The starting design was a 63-residue, three-helix minibinder set against a four-helix bundle copper-binding protein.

Target sequence: METQQETNSSLFCNTSTSIQACIECMIACKTCAAACLQEEHVHMMRECIKHCMTCVETCQLCTSLELRNSELAESAMQLCANACQLCAAECSKHDHEHCQVCAKACLACAQACLAYRS

Starting binder sequence: GSVFEELYRGDPRSFRRLMRRVLREILAMLSEDEEIARRNGEYEQVRRARSLKRFVRELLREV

Modelled complex:
Amino acid sequence: METQQETNSSLFCNTSTSIQACIECMIACKTCAAACLQEEHVHMMRECIKHCMTCVETCQLCTSLELRNSELAESAMQLCANACQLCAAECSKHDHEHCQVCAKACLACAQACLAYRS
Amino acid sequence: GSVFEELYRGDPRSFRRLMRRVLREILAMLSEDEEIARRNGEYEQVRRARSLKRFVRELLREV
């Protein structure tokens, strides 16, 4: 009815940008790993699957630790940034659309995790 | 316009099923995190978890 803009999005983006990036990266990596398992040459996708699953795990950890105010959240963000960089490097080697989308999401997530609490 | 629209180009039905499954899994995770935060009295974190769930639900509506 009336404009409601308290600019909640800017406060939300400042704190939630890293965990929203983790959610988006989790989406991309879960879909990429599942798609890799259905490729006819799945053995060529083994490293990509490994890195995607690691990114899913670290992104989930970052999100859960941040949502419970854990003192370990910053360390998890650093680990997650490393996992995302490795995943992006591996997935960018493959022509599949799901790999290229995943690599983009991982690079964005790595940047957001490194900026955590900055 | 999200990065995930590029996945749609090849097999829209298969992509839609996979994406819905993934989004529901993430909603379940966030609901568990929200409940933990609520039991611990961390009401700011409850609000944050709810905002993230809203974001994921909006994506789910777009799929």

All structures and binding effects described here were predicted by computation, and none was measured in an experiment.

The binder's second helix formed the middle of the interface. Its Leu18, Met19, Val22, Leu23, Ile26, Met29 and Leu30 covered a largely nonpolar strip that included target Ile23, Met26, Ile27 and Thr31. Alongside, binder Glu25 and Asp33 formed salt bridges with target Lys30 and Arg68, respectively. The first helix leaned on target Ile27, Ala28 and Val101, while the third reached from target Asn69 to Glu24.

Each step made one or two swaps in the best binder so far, called the parent sequence.

## Step 1: p.Gln45Tyr

Binder Gln45, in the third helix, lay against target Leu67 and hydrogen-bonded to target Asn69 and the backbone of Glu66. With tyrosine, the modelled interaction became much weaker. The ring contacted the same residues and kept the Asn69 bond, but the backbone bond disappeared, as did the bond from binder Glu42 to Asn69. Glutamine's slim, flexible amide probably fitted this polar site better.

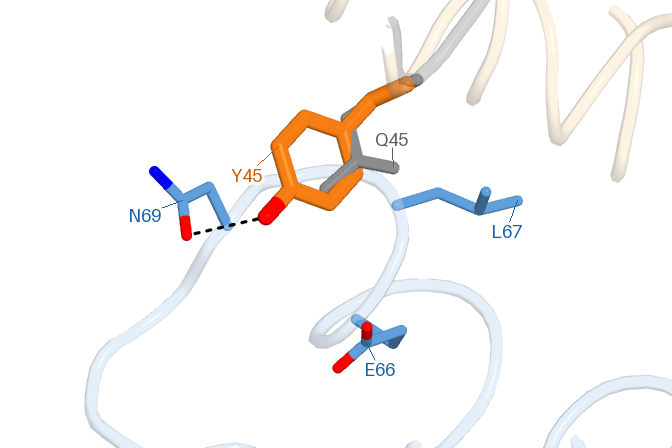
The p.Gln45Tyr swap, with the old side chain in gray, the new one in orange, and target Glu66, Leu67 and Asn69 in blue. In every panel, a dashed line is a polar contact in that particular model; a bond that most other predictions lack is treated as absent in the text.

## Step 2: p.Glu58Arg

Farther along the third helix, binder Glu58 had no lasting contact with the target. Reversing its charge left the modelled interaction essentially unchanged, and the swap was not kept. Arginine only grazed target Asn8 and Ser9, suggesting a position too peripheral to matter much.

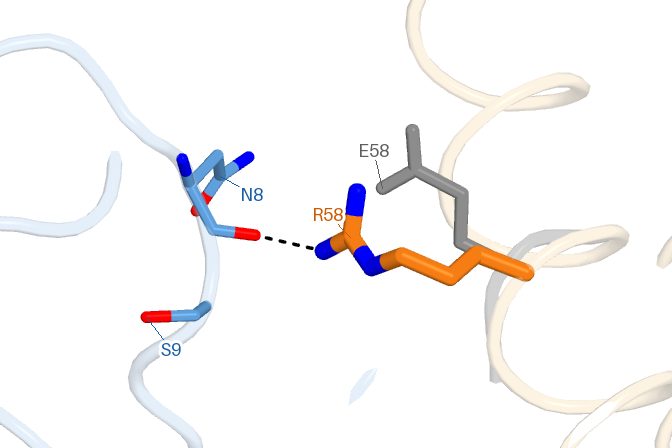
The p.Glu58Arg swap beside target Asn8 and Ser9.

## Step 3: p.Asp33Ser

In the second helix, binder Asp33 paired with target Arg68, hydrogen-bonded to Ser64 and touched Leu67. Serine weakened the modelled interaction sharply. Only the Leu67 contact survived. Being neutral, serine could not form the salt bridge, and it was probably too short to reach Ser64.

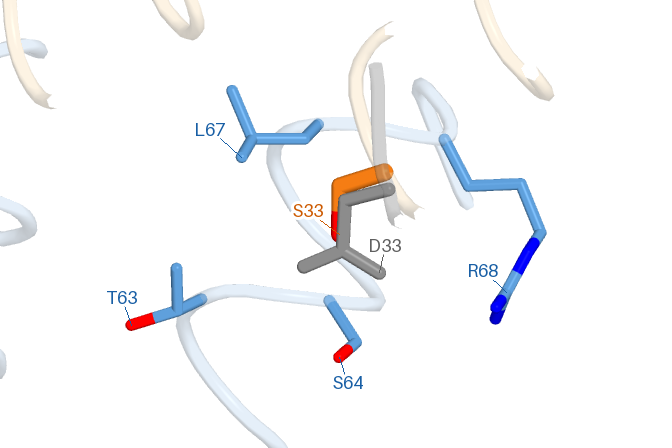
The p.Asp33Ser swap with target Ser64, Leu67 and Arg68.

## Step 4: p.Leu18Ile + p.Ser51Ala

Binder Leu18 rested on target Thr31 and Ala34, whereas binder Ser51, in the third helix, had no regular partner. The modelled interaction grew stronger, and both swaps entered the parent sequence.

Ile18 kept leucine's partners, and Ala51 brushed target Glu6. Elsewhere, binder Ser14 gained a hydrogen bond to target Gln38, and binder Arg48 gained salt bridges to target Glu2 and Glu6, although binder Phe55 left target Gln20. Alanine may have steadied its helix, or isoleucine may have adjusted the packing, but neither was tested alone.

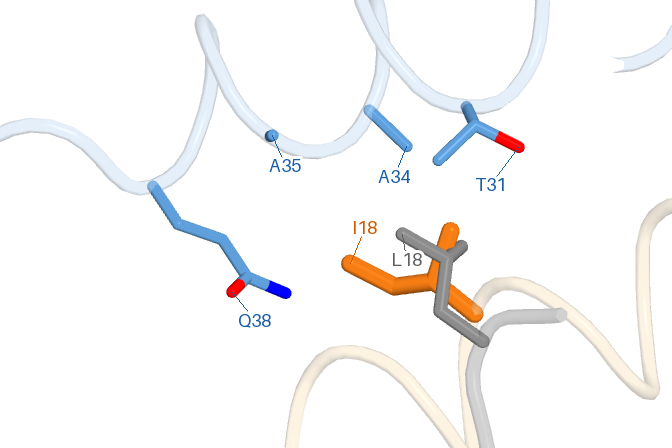
The p.Leu18Ile swap near target Thr31, Ala34 and Gln38.

## Step 5: p.Met29Phe + p.Arg48Lys

Binder Met29 nestled among target Met26, Gln60 and Thr63. Binder Arg48, in the third helix, formed salt bridges with target Glu2, Glu6 and Glu66 and also contacted Gln4 and Ile19. Together, the swaps gave a weaker modelled interaction. Phe29 added target Ile23 to methionine's partners, but Lys48 retained only Ile19 and Glu66. Lysine lacks arginine's broad, multiply bonding tip, though the setback could not be assigned to either swap from this pair alone.

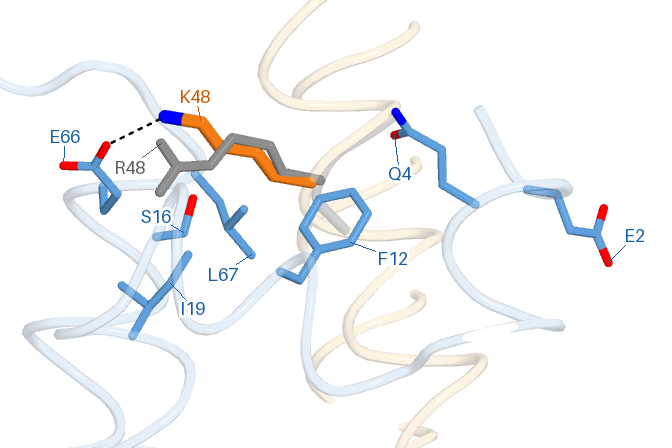
The p.Arg48Lys swap among target Glu2, Gln4, Ile19 and Glu66.

## Step 6: p.Met29Phe

The swap at binder Met29, facing target Met26, Gln60 and Thr63, was next made alone. The modelled interaction was far weaker. Phenylalanine kept those neighbors, but binder Ser14 lost target Gln38 and binder Met19 lost target Ile27. A rigid ring in place of a pliable chain probably disturbed the seating of the helix. This swap could therefore account for the previous loss, which Lys48 may even have softened.

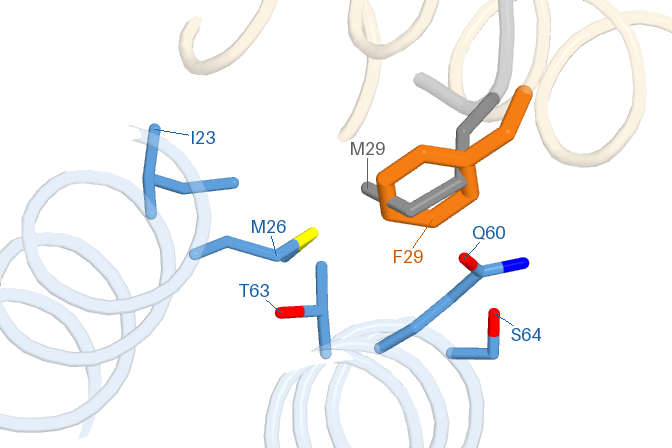
The p.Met29Phe swap facing target Met26, Gln60 and Thr63.

## Step 7: p.Phe4Val + p.Lys53Met

Binder Phe4, in the first helix, contacted target Leu11 and Ile27, while binder Lys53, in the third, made no consistent contact. The modelled interaction weakened. The binder shifted, Val4 scarcely reached Ile27, and Met53 found no partner. Losing the large ring may have loosened the first helix, but an indirect effect of Met53 could not be excluded.

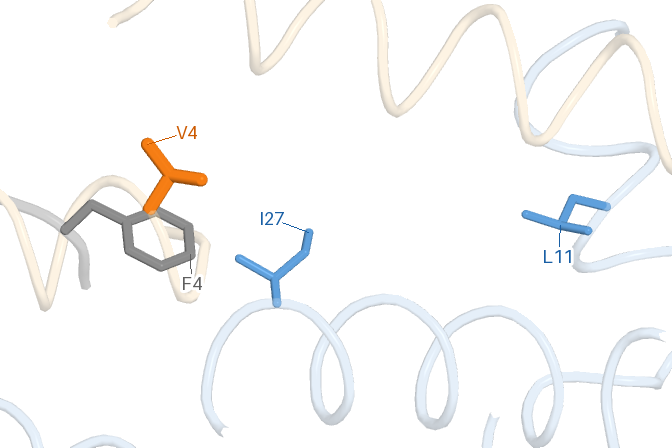
The p.Phe4Val swap beside target Leu11 and Ile27.

## Step 8: p.Glu42Pro + p.Leu59Met

From a loop, binder Glu42 hydrogen-bonded to target Asn69; binder Leu59, in the third helix, skimmed target Leu11 and Ile27. A much weaker modelled interaction followed. Met59 settled against Ile27, but Pro42 made no lasting contact, and binder Gln45 lost its bond to the target backbone. Proline's side chain cannot hydrogen-bond and may have reshaped the loop, although its effect was not isolated.

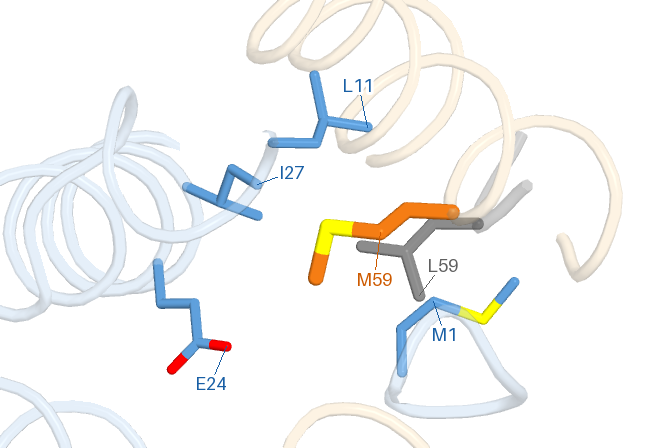
The p.Leu59Met swap near target Leu11, Glu24 and Ile27.

## Step 9: p.Ile26Val

Midway along the second helix, binder Ile26 fitted among target Ile23, Met26, Ile27 and Lys30. Trimming it by one carbon made the modelled interaction much weaker. Valine reached only Ile23. Since both side chains are nonpolar and beta-branched, the likely cause was unfilled space at the center of the interface.

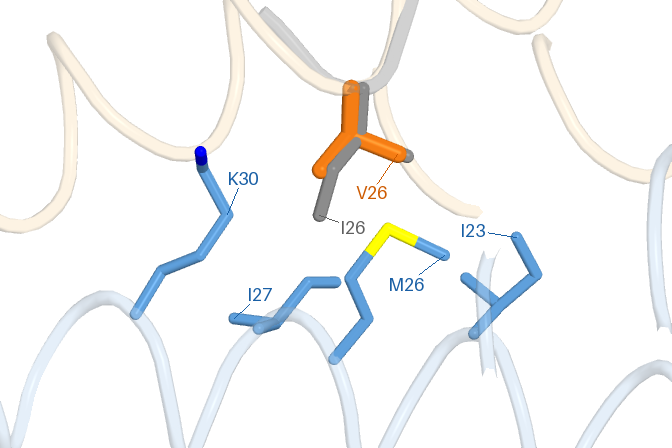
The p.Ile26Val swap among target Ile23, Met26, Ile27 and Lys30.

## Step 10: p.Leu7Phe + p.Ile18Arg

Binder Leu7, in the first helix, touched target Glu97, His98 and Val101, and binder Ile18 covered target Thr31 and Ala34. The modelled interaction weakened greatly. The binder moved, with Phe7 leaving Glu97 and extending to target Ala28 and Thr31, while Arg18 only brushed target Ala34 and Gln38. A long, charged side chain probably suited this small patch poorly, and the added ring may also have displaced the binder.

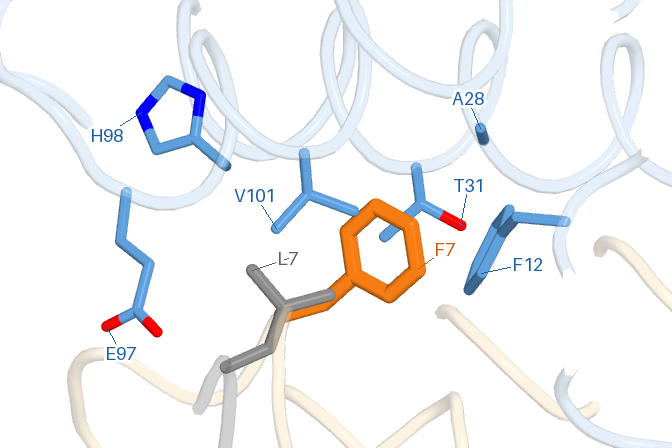
The p.Leu7Phe swap with target Ala28, Thr31, Glu97, His98 and Val101.

## Step 11: p.Val3Pro

Just before the first helix, binder Val3 lay against target Leu11 and Phe12. Proline strengthened the modelled interaction and was carried into the parent sequence. It kept the same partners, while binder Val22 regained target Thr31 and binder Phe55 regained target Gln20. The local contacts did not explain the gain, but proline restricts the backbone and may have ordered the start of the helix.

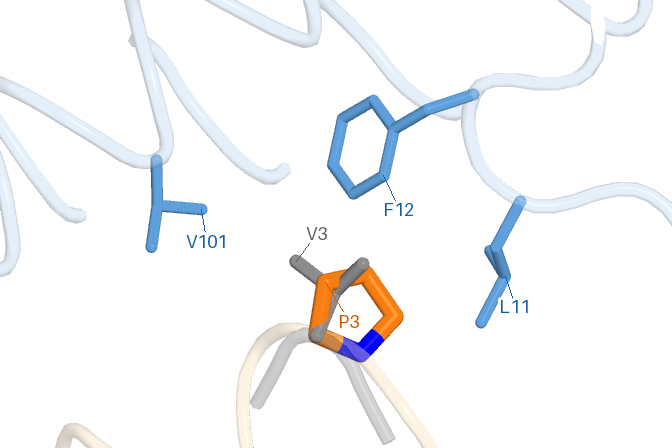
The p.Val3Pro swap near target Leu11, Phe12 and Val101.

## Step 12: p.Glu25Trp + p.Leu30Met

In the second helix, binder Glu25 formed a salt bridge with target Lys30, and binder Leu30 touched target Ile23. The modelled interaction became far weaker. The binder could not be placed reliably, so no new contacts could be read. Tryptophan necessarily removed the charge pairing, but each swap's share of the loss remained unknown.

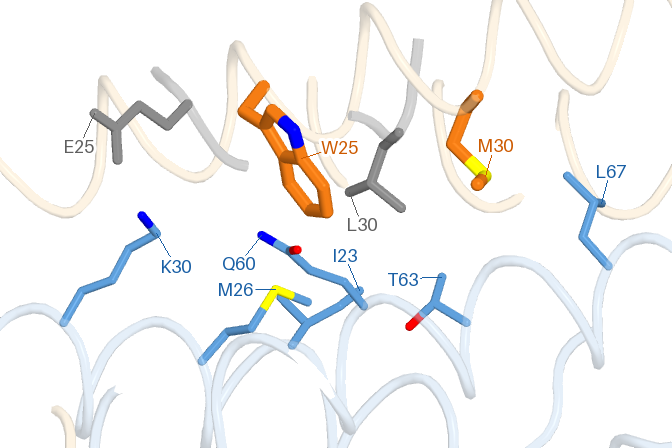
The p.Glu25Trp + p.Leu30Met swaps with target Ile23, Met26 and Lys30.

## Step 13: p.Leu7Phe + p.Met29Phe

Binder Leu7 now rested on target Glu97 and His98, and binder Met29 still faced target Met26, Gln60 and Thr63. With rings at both positions, the modelled interaction was much weaker. Phe7 contacted target Ala28, Thr31, His98 and Val101, and Phe29 kept methionine's neighbors. However, the binder shifted and its Pro3 left target Leu11 and Phe12. Phe29 had already been costly alone, leaving the role of Phe7 uncertain.

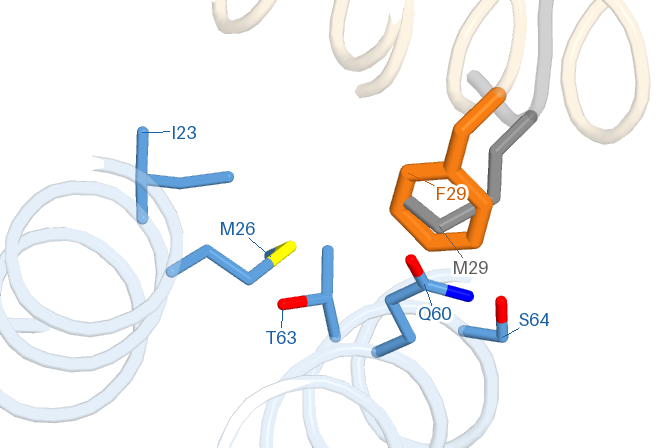
The p.Met29Phe swap amid target Ile23, Met26, Gln60 and Thr63.

## Step 14: p.Phe4Val + p.Glu58Arg

In this parent sequence, binder Phe4 spanned target Phe12, Ile27, Ala28 and Val101, while binder Glu58 remained unengaged. The pair weakened the modelled interaction severely. Val4 merely grazed target Glu40, Arg58 found no partner, and binder Pro3 lost its contacts. Because Arg58 had made little difference earlier, the missing ring was the likelier cause.

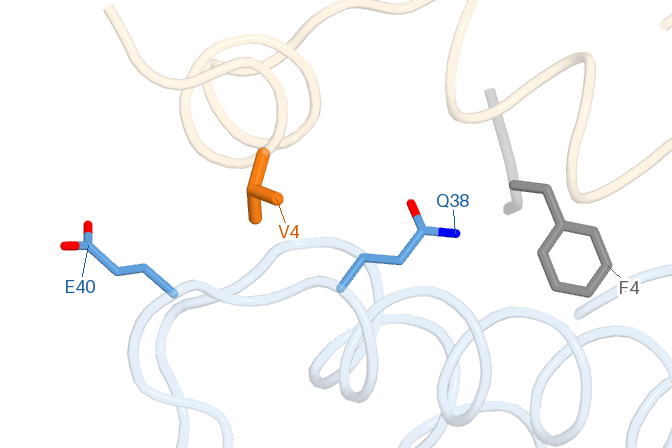
The p.Phe4Val swap near target Gln38 and Glu40, with the old binder overlaid on the new placement.

## Step 15: p.Phe4Val + p.Asp11Ala

Binder Phe4 was again removed from its nonpolar site, this time along with binder Asp11, a loop residue with no regular target contact. The modelled interaction stayed about level, and the parent sequence was retained. Val4 sat against target Glu24, Ile27 and Ala28, binder Ser2 hydrogen-bonded to target Glu24, and binder Tyr8 reached target Ile27. Ala11 may have allowed a compensating rearrangement, so the need for a ring at position 4 appeared to depend on context.

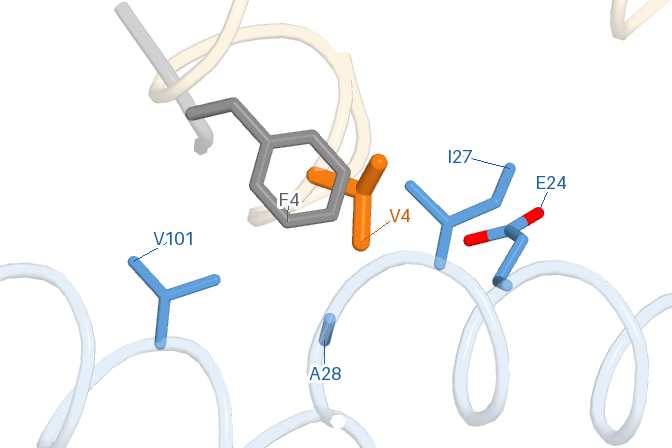
The p.Phe4Val swap beside target Glu24, Ile27 and Ala28, with the old binder superimposed on the new placement.

## Step 16: p.Phe4Val + p.Met29Phe

These swaps altered binder Phe4, beside target Phe12 and Ile27, and binder Met29, beside target Met26, Gln60 and Thr63. The result was a far weaker modelled interaction. The binder changed position, leaving Val4 against only target Glu24, although Phe29 kept methionine's partners. Shrinking one side chain apparently did not offset the bulk added at the other.

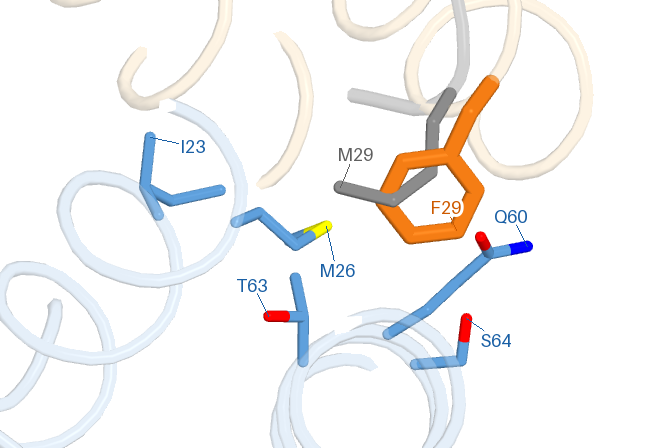
The p.Met29Phe swap beside target Met26, Gln60, Thr63 and Ser64.

## Step 17: p.Phe4Val + p.Leu7Phe

This pair moved the binder's ring one helical turn, from position 4, over target Phe12, Ile27, Ala28 and Val101, to position 7, where leucine touched target Glu97 and His98. The modelled interaction weakened substantially. Phe7 took over much of the old ring's site and formed a backbone hydrogen bond with His98, but binder Val4 and Pro3 disengaged. The new packing seemingly could not replace that of the binder's N-terminal end.

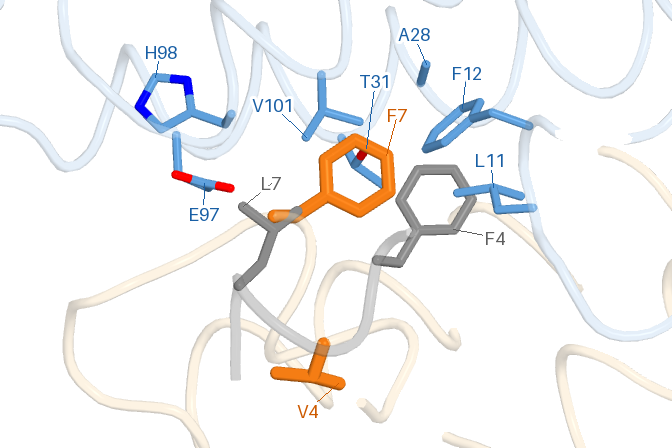
The p.Phe4Val + p.Leu7Phe swaps with target Phe12, Ala28, His98 and Val101.

## The resulting design

The best design carried p.Val3Pro + p.Leu18Ile + p.Ser51Ala. Its modelled interaction was stronger than that of the starting design, and its interface was predicted with confidence.

Final binder sequence: GSPFEELYRGDPRSFRRIMRRVLREILAMLSEDEEIARRNGEYEQVRRARALKRFVRELLREV

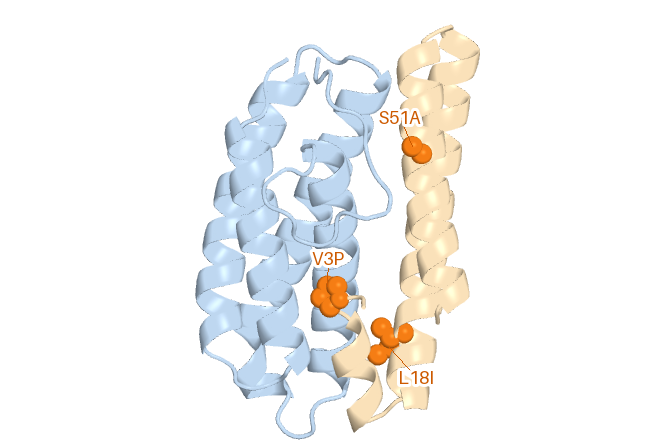
The whole final complex, with the target in pale blue, the binder in pale orange and the side chains that differ from the start as orange spheres.

The predictions favored closely fitted aliphatic side chains over the target's nonpolar strip: isoleucine at binder position 26, flexible methionine at 29 and a nonpolar residue at 18. Around that core, they favored Asp33 for target Ser64 and Arg68, and Gln45 for target Glu66 and Asn69. Binder Glu25, Glu42 and Arg48 supplied further polar contacts, though none was tested alone. At the binder's N-terminus, the preferred arrangement was Pro3 with aromatic Phe4 and aliphatic Leu7.

The predictions argued against valine at 26, serine at 33, phenylalanine at 29 and tyrosine at 45, as well as every tested combination containing Phe7 and most containing Val4. The predicted gains came from modest swaps around the edges that preserved the central packing and its flanking polar partners.